# Ranking antibody variants against YqkB

On YqkB, an uncharacterized protein from Bacillus subtilis, this antibody Fv covers a surface of strands, loops and a short helical stretch, where hydrophobic side chains lie among charged ones. All structures and outcomes here are model predictions, not experimental measurements.

Target sequence: MNIHVTDAAKQALQQAFDANPGKKAQLRYDAEGCGCAVSGVPTIWLAEELTGQCEQLETNGIPLYIQSSQKVFFDDQMTIDYNEKAKTLALKSPAEMLSPRMSILVK

Starting antibody: VH: EVQLVESGAEVKKPGSSVKVSCKASGYTFKISVIHWVRQAPGQGLEWMGGIIIDDDTAYYAQKFQGRVTITADESTSTAYMELSSLRSEDTAVYYCARAHPFSIGVMTVWGQGTTVTVSS VL: QSALTQPASVSGSLGQSVTISCTGTSSDVGDLRQLSWYQQHPGKAPNLMIYEFARSFGVSNRFSGSKSGNTASLTISGLQAEDEADYYCSSLASDNRVVFGGGTKLTVL

Structure prediction before any mutation:
Amino acid sequence: MNIHVTDAAKQALQQAFDANPGKKAQLRYDAEGCGCAVSGVPTIWLAEELTGQCEQLETNGIPLYIQSSQKVFFDDQMTIDYNEKAKTLALKSPAEMLSPRMSILVK
Amino acid sequence: EVQLVESGAEVKKPGSSVKVSCKASGYTFKISVIHWVRQAPGQGLEWMGGIIIDDDTAYYAQKFQGRVTITADESTSTAYMELSSLRSEDTAVYYCARAHPFSIGVMTVWGQGTTVTVSS
Amino acid sequence: QSALTQPASVSGSLGQSVTISCTGTSSDVGDLRQLSWYQQHPGKAPNLMIYEFARSFGVSNRFSGSKSGNTASLTISGLQAEDEADYYCSSLASDNRVVFGGGTKLTVL
């Protein structure tokens, strides 16, 4: 699994890292449960401790982790971009916009 | 190339059932939600239901609850929609469409459509 | 009647801009979750144009989407003859079922 982080997204992530010293970034699939159907959304967690068995993702210079059991929810190649209109991160694959609005959550 | 290829056109009598297939290629079928959307002649798009492949969970529009069954076969990367107790009002083009599970309502790839005609 | 309301038709001249609205008329769809826009030419399958603010891959930058309150807008600038089509919005209801708008026929004059 390889993730390219754009320059604009690196700046946004770096601002979050600077505001949260000592915390580690983890790409997560957050399940959104409802009665009829359950959907998951991608998020980035900033937490002092990684949860479960984590591995470091291959990126272009951003330290990012994933719980090994959650890799199945993500594409093999992805880009983290910054959506200037929404002022948030976005997650893309080569073929589609996976999420136009990906949150950073401080835990 | 991400593709959805549907089964051929069908002519059915009232009271019968139809089962349309949707074969996927060019992506990981398990990481998909497959929707079924129909369009009667001269009418708009109508969502019938969908299936989240990873957990094998189907869910349906209230209008079709009890008449539609949506299933999938991961070994053949194929989804199915079966509509029972057919009426003339069920004459329509039936589309399958794929969404990524992160955005289950966003249909990024569409099949070519299957025309189902219900007549006596 | 759909819980997402679109005008039945809009028109514009070549080179002009048009805006197609999509309004959630119930609390069930008023948040316009995963609001999307599809273009459909006669005899063809729908094609995803916009997922909220984001253009689908290969879609011209003449197409843009916005949302304010319970109303979303698709704006098409620099109208071309090929833009003449039916346009549908869609959103998730509170229970994650999909709702389509009634569709808007765009005529290019």
């Amino acid at each position: 699994m390889n993730i390219h982080v754009t320059d604009a997204a690196k700046q946004a992530l770096q601002q979050a890292f600077d505001a949260n010293p000592g915390k580690k970034a983890q790409l997560r699939y957050d399940a959104e449960g409802c009665g009829c159907a359950v959907s998951g959304v991608p998020t980035i967690w900033l937490a002092e401790e990684l949860t479960g068995q984590c591995e470091q993702l291959e990126t272009n210079g951003i330290p990012l982790y994933i719980q090994s059991s959650q890799k199945v929810f993500f594409d093999d190649q992805m880009t983290i971009d910054y959506n200037e209109k929404a002022k948030t991160l976005a997650l893309k694959s080569p073929a589609e916009m996976l999420s136009p609005r990906m949150s950073i959550l401080v835990k | 190339e991400v593709q959805l290829v549907e089964s051929g056109a069908e002519v059915k009598k009232p009271g019968s059932s139809v089962k349309v297939s949707c074969k996927a290629s060019g992506y990981t079928f398990k990481i998909s939600v497959i929707h079924w959307v129909r369009q009667a002649p001269g009418q708009g798009l109508e969502w019938m239901g969908g299936i989240i492949i990873d957990d094998d969970t189907a869910y349906y529009a209230q209008k079709f609850q009890g008449r539609v069954t949506i299933t999938a076969d991961e070994s053949t990367s194929t989804a199915y929609m079966e509509l029972s107790s057919l009426r003339s009002e069920d004459t329509a083009v039936y589309y399958c469409a794929r969404a990524h599970p992160f955005s289950i309502g966003v249909m990024t790839v569409w099949g070519q459509g299957t025309t189902v005609t219900v007549s006596s | 009647q759909s819980a997402l309301t679109q005008p039945a038709s809009v028109s514009g001249s070549l080179g002009q801009s048009v805006t197609i609205s999509c309004t959630g008329t119930s609390s069930d769809v008023g948040d316009l979750r995963q609001l999307s826009w599809y273009q459909q030419h006669p005899g063809k399958a729908p094609n995803l144009m916009i997922y909220e603010f984001a253009r689908s891959f290969g879609v011209s930058n003449r197409f843009s989407g916005s949302k304010s309150g319970n109303t979303a807008s698709l704006t098409i600038s620099g109208l071309q003859a090929e833009d003449e089509a039916d346009y549908y919005c869609s959103s998730l209801a509170s229970d994650n079922r999909v709702v389509f708008g009634g569709g808007t026929k765009l005529t290019v004059l």

Numbering runs sequentially along each chain rather than following an antibody scheme. Each mutant is made from, and compared with, the running best, initially the starting antibody.

## Heavy-chain H100→Y; light-chain F57→Y, D95→I, R97→L

Heavy-chain H100, in CDR-H3, hydrogen-bonds to target D75 and contacts L98. Light-chain F57 rests on target P94, A95 and E96, while light-chain D95 and R97 graze target C36. How does replacing all four rank?

Result: Far worse. No reliable pose emerges, so contacts cannot explain the drop, though losing the histidine's hydrogen bond may contribute.

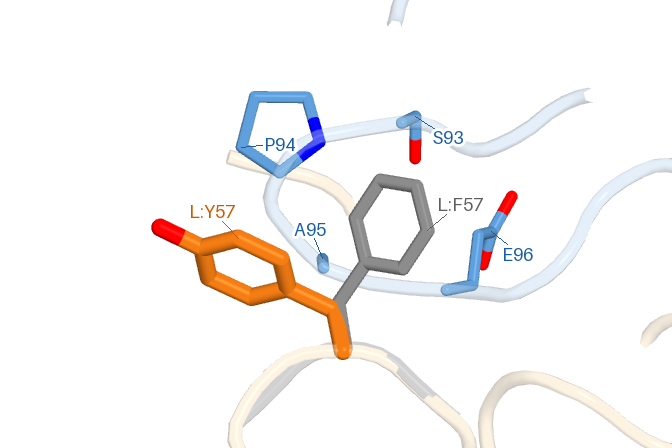
Light-chain F57→Y near target P94, A95 and E96, with the old binder overlaid on the new pose (old side chain gray, new orange, target residues blue). Dashes in these pictures mark polar contacts in a single prediction; the description keeps to bonds found in a majority of the models.

## Light-chain F53→W, F57→W

In CDR-L2, light-chain F53 touches target A86, and light-chain F57 covers target P94 through E96. What do two tryptophans do?

Result: This mutant ranks better and becomes the running best. Light-chain W53 spans target N83, A90, M97 and P100, whereas light-chain W57 makes only glancing contact. The broader ring at 53 is the likelier contributor, but neither substitution is tested alone.

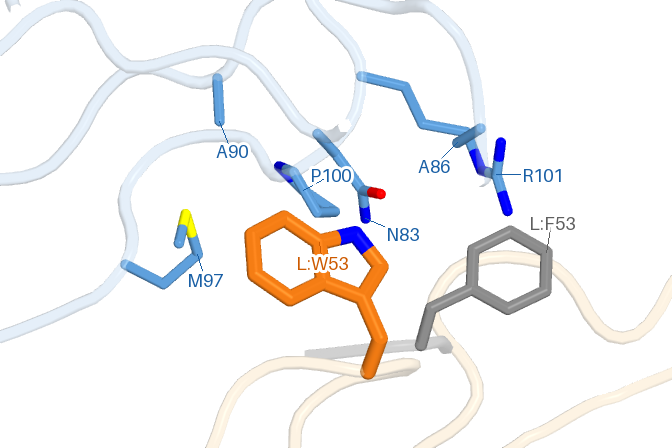
Light-chain F53→W among target N83, A86, A90, M97 and P100.

## Heavy-chain T108→N; light-chain A54→M

Heavy-chain T108 now only brushes target E96, and light-chain A54 sits against target M97. How do larger side chains fare?

Result: They rank worse. Heavy-chain N108 hydrogen-bonds to target E96, and light-chain M54 reaches target K92, M97 and P100. However, light-chain W53 loses target M97, suggesting that methionine crowds its neighbor.

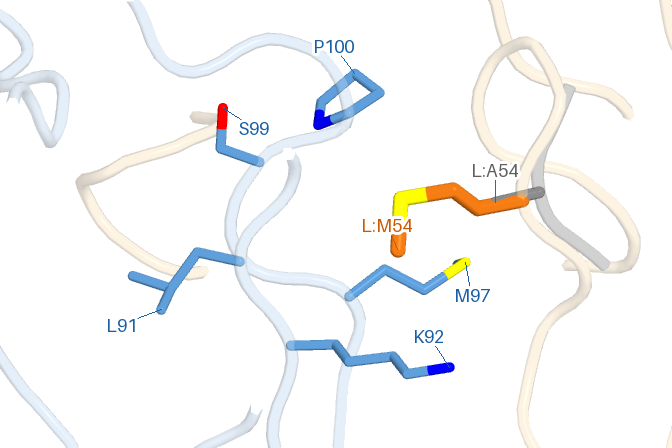
Light-chain A54→M beside target K92, M97 and P100.

## Heavy-chain P101→I; light-chain W53→D

Heavy-chain P101, in CDR-H3, skims target S39 and G40. Light-chain W53 covers target N83, A90, M97 and P100. What follows from exchanging both?

Result: The pair ranks worse. Isoleucine meets target Y29 and F73, but aspartate only grazes target N83, K85 and R101. The lost tryptophan packing probably outweighs any gain.

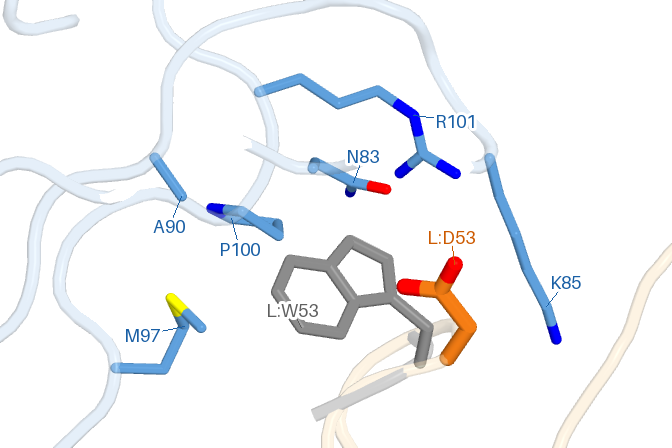
Light-chain W53→D near target N83, K85, M97 and R101.

## Heavy-chain F102→L; light-chain W53→D

Heavy-chain F102 nestles among target Y29, P42, F73, F74 and L98. What if it becomes leucine while light-chain W53, on target M97 and P100, becomes aspartate?

Result: The ranking is worse. Leucine keeps the same partners. Aspartate forms a salt bridge with target R101, but light-chain E52 loses its own, so the mutant seems to surrender packing merely to swap bridges.

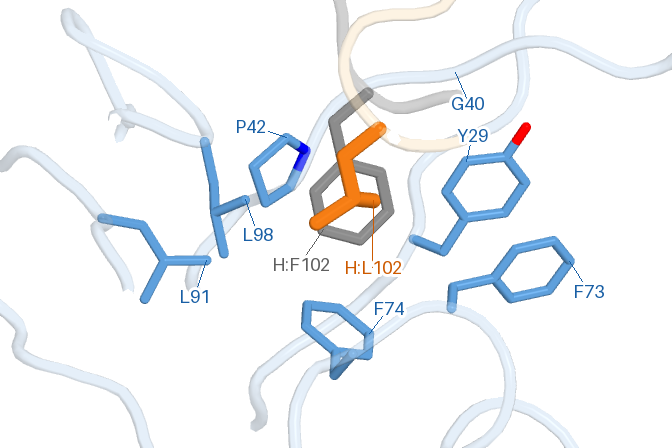
Heavy-chain F102→L among target Y29, P42, F73, F74 and L98.

## Heavy-chain P101→I, F102→L; light-chain W53→D, D95→G

Light-chain D95, in CDR-L3, lightly touches target C34 and C36. What happens when glycine there joins the substitutions of the previous two mutants?

Result: The mutant ranks about level with the running best and is not kept. Heavy-chain I101 and L102 share the hydrophobic patch around target Y29, and light-chain D53 hydrogen-bonds to target N83. The combination may offset the missing tryptophan.

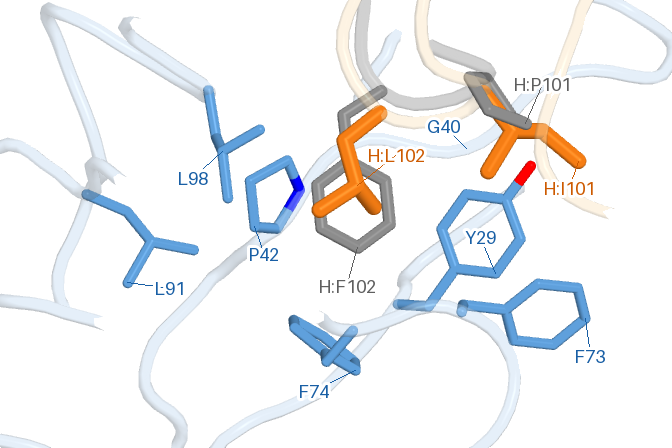
Heavy-chain P101→I and F102→L near target Y29, P42, F73 and L98.

## Heavy-chain I31→K, P101→I, F102→L; light-chain D95→G

Heavy-chain I31, in CDR-H1, lies against target V72 and F73. How does the preceding combination fare with lysine there and light-chain W53 left intact?

Result: It ranks far better, and all four substitutions carry forward. Lysine hydrogen-bonds to the backbone of target F74, heavy-chain I101 contacts target F73, and heavy-chain L102 retains phenylalanine's partners. Only lysine and tryptophan distinguish this mutant from the last, so either or both presumably explain the gap between them.

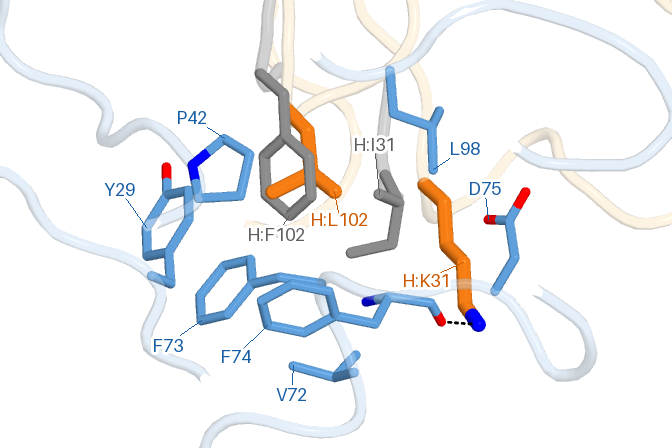
Heavy-chain I31→K and F102→L with target Y29, V72, F73, F74 and D75.

## Heavy-chain K30→R, D55→F; light-chain W53→D, W57→F

Heavy-chain K30 and D55 lack consistent contacts, and light-chain W57 grazes target P94 and A95. Light-chain W53 now supplements its packing with a hydrogen bond to target P100's backbone. Where does this set land?

Result: It ranks about the same, leaving the running best unchanged. Heavy-chain F55 meets target Y29 and F73, while light-chain D53 engages target N83 and R101. These gains may balance the tryptophan's loss.

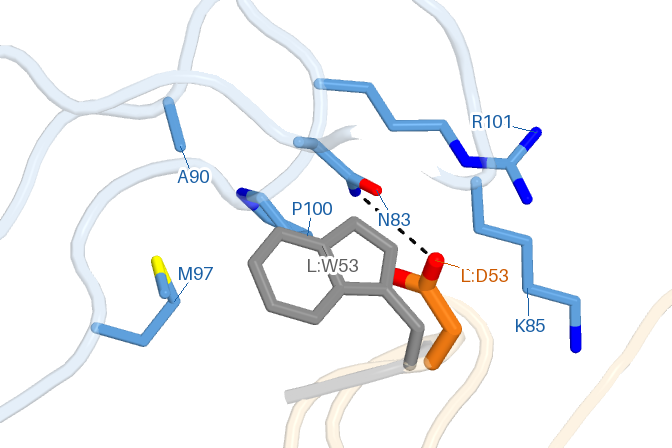
Light-chain W53→D beside target N83, P100 and R101.

## Heavy-chain I101→F; light-chain Q34→M, W57→I, L92→I

Heavy-chain I101 leans on target F73, while the three light-chain residues make only faint contacts. What does this hydrophobic set do?

Result: It ranks worse. Phenylalanine reaches target Y29, V38 and F73, but contacts with target S39 and the salt bridge to R101 disappear. The larger ring may disturb the fit, though any of the four could be responsible.

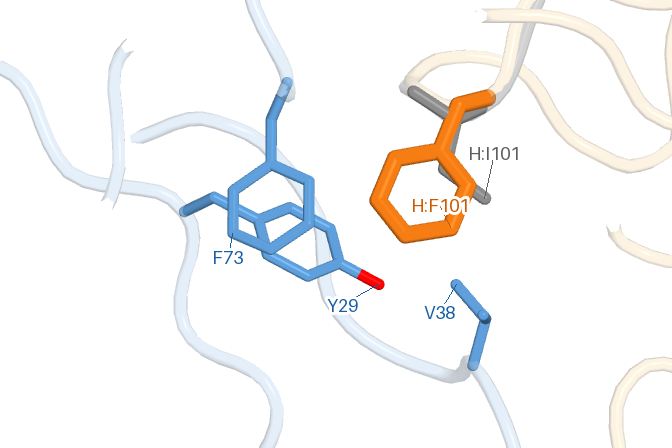
Heavy-chain I101→F with target Y29, V38 and F73.

## Heavy-chain K31→D; light-chain N96→W

Both original residues hydrogen-bond to backbone, heavy-chain K31 at target F74 and light-chain N96 at target V38 and S39. How do an acid and a large ring compare?

Result: They rank far worse. Aspartate sits near target D75, where like charges probably repel. Tryptophan lies along target A37 through S39 without asparagine's hydrogen bonds, which may add to the cost.

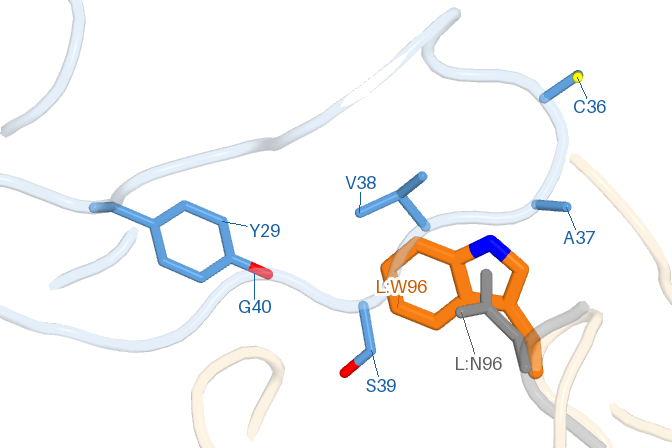
Light-chain N96→W beside target A37, V38 and S39.

## Light-chain W53→D, A54→V, G95→S, N96→G

Light-chain W53 and A54 both contact target M97. Light-chain G95 skims target C36 and A37, and light-chain N96 bonds to that loop's backbone. What comes of altering both regions?

Result: A worse rank. Valine keeps target M97 and aspartate pairs with target R101, but serine and glycine scarcely engage the loop. Lost ring packing and hydrogen bonds are plausible causes.

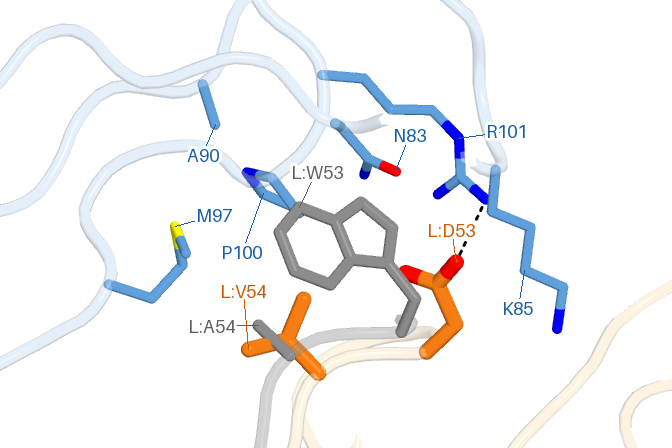
Light-chain W53→D and A54→V near target M97, P100 and R101.

## Heavy-chain I104→P; light-chain W53→D

Heavy-chain I104, in CDR-H3, rests on target S39, and light-chain W53 on the patch around target P100. How do proline and aspartate fare?

Result: This mutant ranks far worse. Proline hardly reaches target S39, heavy-chain L102 loses target P42, and aspartate takes over light-chain E52's salt bridge. Proline may distort CDR-H3, compounding the loss of tryptophan.

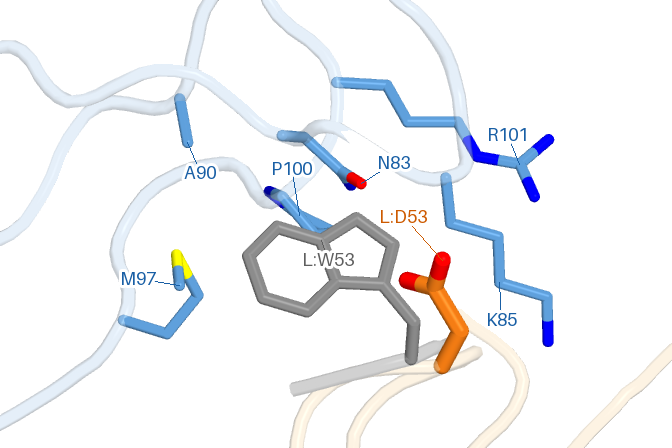
Light-chain W53→D with target A90, M97, P100 and R101.

## Heavy-chain S103→W; light-chain Y51→L

Heavy-chain S103 brushes target M97 and L98, while light-chain Y51, a framework residue, presses against target M97 and P100. What if one grows and the other shrinks?

Result: The ranking is far worse. Tryptophan contacts target V41, P42 and L98's backbone, but leucine loses target M97, the pose moves, and heavy-chain K31 loses its bond to target F74. The added bulk may not fit the original arrangement.

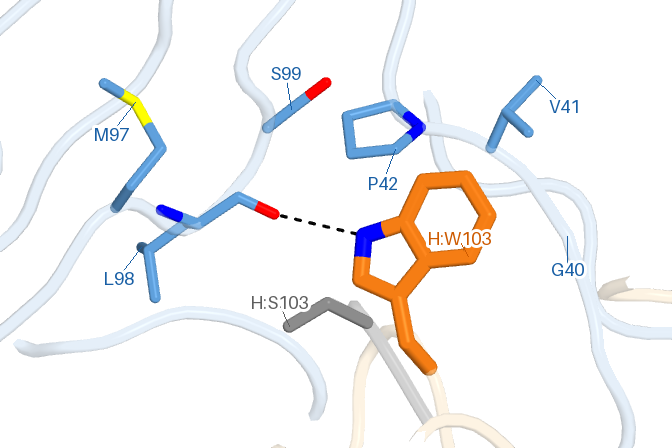
Heavy-chain S103→W among target V41, P42, M97 and L98.

## Heavy-chain H100→V, I101→H

Heavy-chain H100 bonds to target D75 and contacts E96 and L98, while heavy-chain I101 touches target F73. What happens when histidine effectively moves one position along?

Result: The mutant ranks far worse, with no dependable pose to interpret. Valine cannot make a side-chain hydrogen bond, which may be part of the reason.

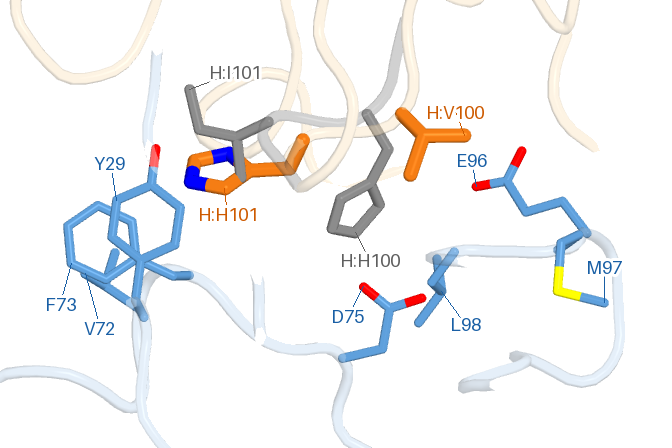
Heavy-chain H100→V and I101→H near target F73, D75, E96 and L98.

## Heavy-chain K31→M, H100→F; light-chain S94→M, N96→V

Heavy-chain K31 and H100 and light-chain N96 all hydrogen-bond to the target, and light-chain S94 grazes target C36. How do nonpolar replacements rank?

Result: Far worse. The pose is too uncertain to assign contacts, but removing several polar anchors together is a plausible cause.

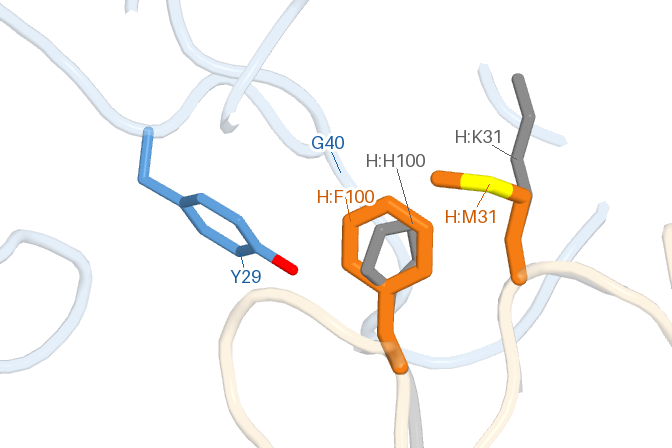
Heavy-chain H100→F and K31→M with target Y29 and G40, the old binder overlaid on the new pose.

## Heavy-chain D54→L, D55→F

In CDR-H2, heavy-chain D54 skims target V72 and F73, and heavy-chain D55 has no regular partner. How do nonpolar replacements rank here?

Result: Better, and both join the running best. Leucine settles against target V72 and F73, and phenylalanine against F73. Covering this hydrophobic helical surface probably suits it more than placing acids nearby, although the two contributions are not separated.

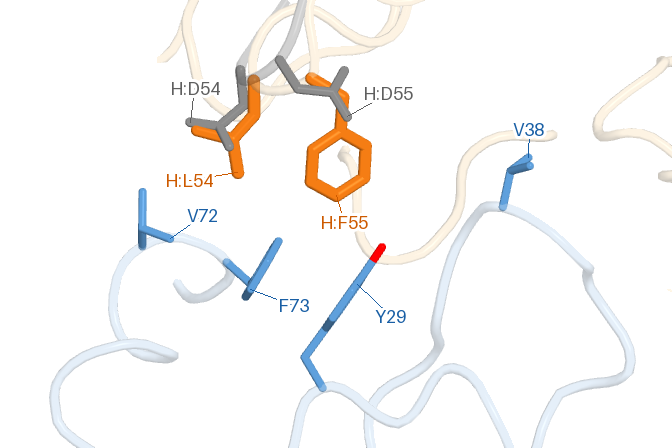
Heavy-chain D54→L and D55→F beside target V72 and F73.

## Heavy-chain M107→F; light-chain N96→F

Heavy-chain M107 makes no lasting contact, while light-chain N96 touches target V38 and hydrogen-bonds to S39. What do two phenylalanines change?

Result: The rank is essentially unchanged, and neither is kept. Neither ring holds a target contact, suggesting that asparagine's hydrogen bond is dispensable in this setting.

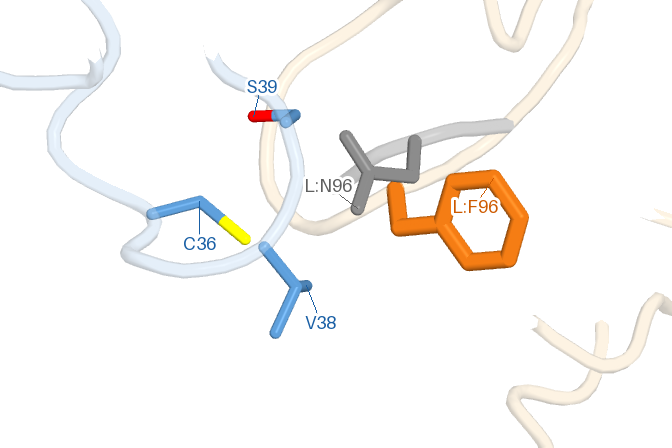
Light-chain N96→F near target C36, V38 and S39.

## What the predictions favor

The best design overall carries heavy-chain I31→K, D54→L, D55→F, P101→I and F102→L, with light-chain F53→W, F57→W and D95→G. It ranks far better than the start and has a confidently predicted interface.

Final antibody: VH: EVQLVESGAEVKKPGSSVKVSCKASGYTFKKSVIHWVRQAPGQGLEWMGGIIILFDTAYYAQKFQGRVTITADESTSTAYMELSSLRSEDTAVYYCARAHILSIGVMTVWGQGTTVTVSS VL: QSALTQPASVSGSLGQSVTISCTGTSSDVGDLRQLSWYQQHPGKAPNLMIYEWARSWGVSNRFSGSKSGNTASLTISGLQAEDEADYYCSSLASGNRVVFGGGTKLTVL

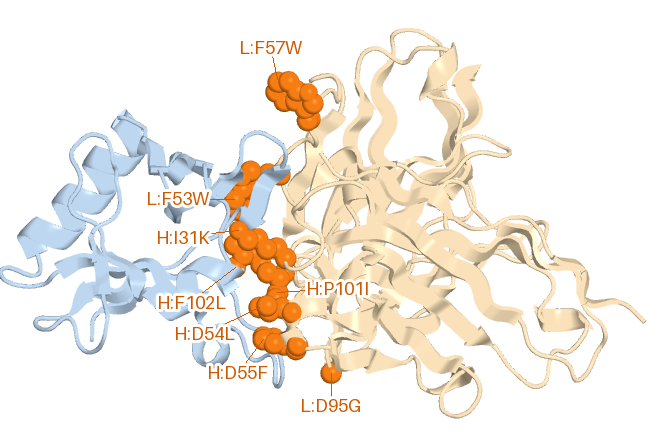
The final complex, with the target pale blue, the binder pale orange and side chains that differ from the start as orange spheres.

The predictions favor hydrophobic coverage of target Y29, P42, V72, F73, F74 and L98, supplied by heavy-chain L54, F55, I101 and L102. Around that patch they favor polar partners: heavy-chain K31 for target F74's backbone, heavy-chain H100 for target D75, and the unvaried heavy-chain R98 for target E96. Every mutant replacing that histidine loses a reliable pose, though each carries other substitutions too.

Around target M97 and P100, the favored arrangement uses aromatic light-chain Y51 and W53 beside a small A54, with light-chain E52 bridging to target R101. Light-chain N96 contacts target V38 and S39 but appears less essential.

The rankings argue against an acid near target D75, proline at heavy-chain 104, and bulk at heavy-chain 103 or light-chain 54. No mutant with aspartate at light-chain 53 beats the running best. These cautions are inferred from combined substitutions, which also suggest that a new contact is worth little when it displaces established ones.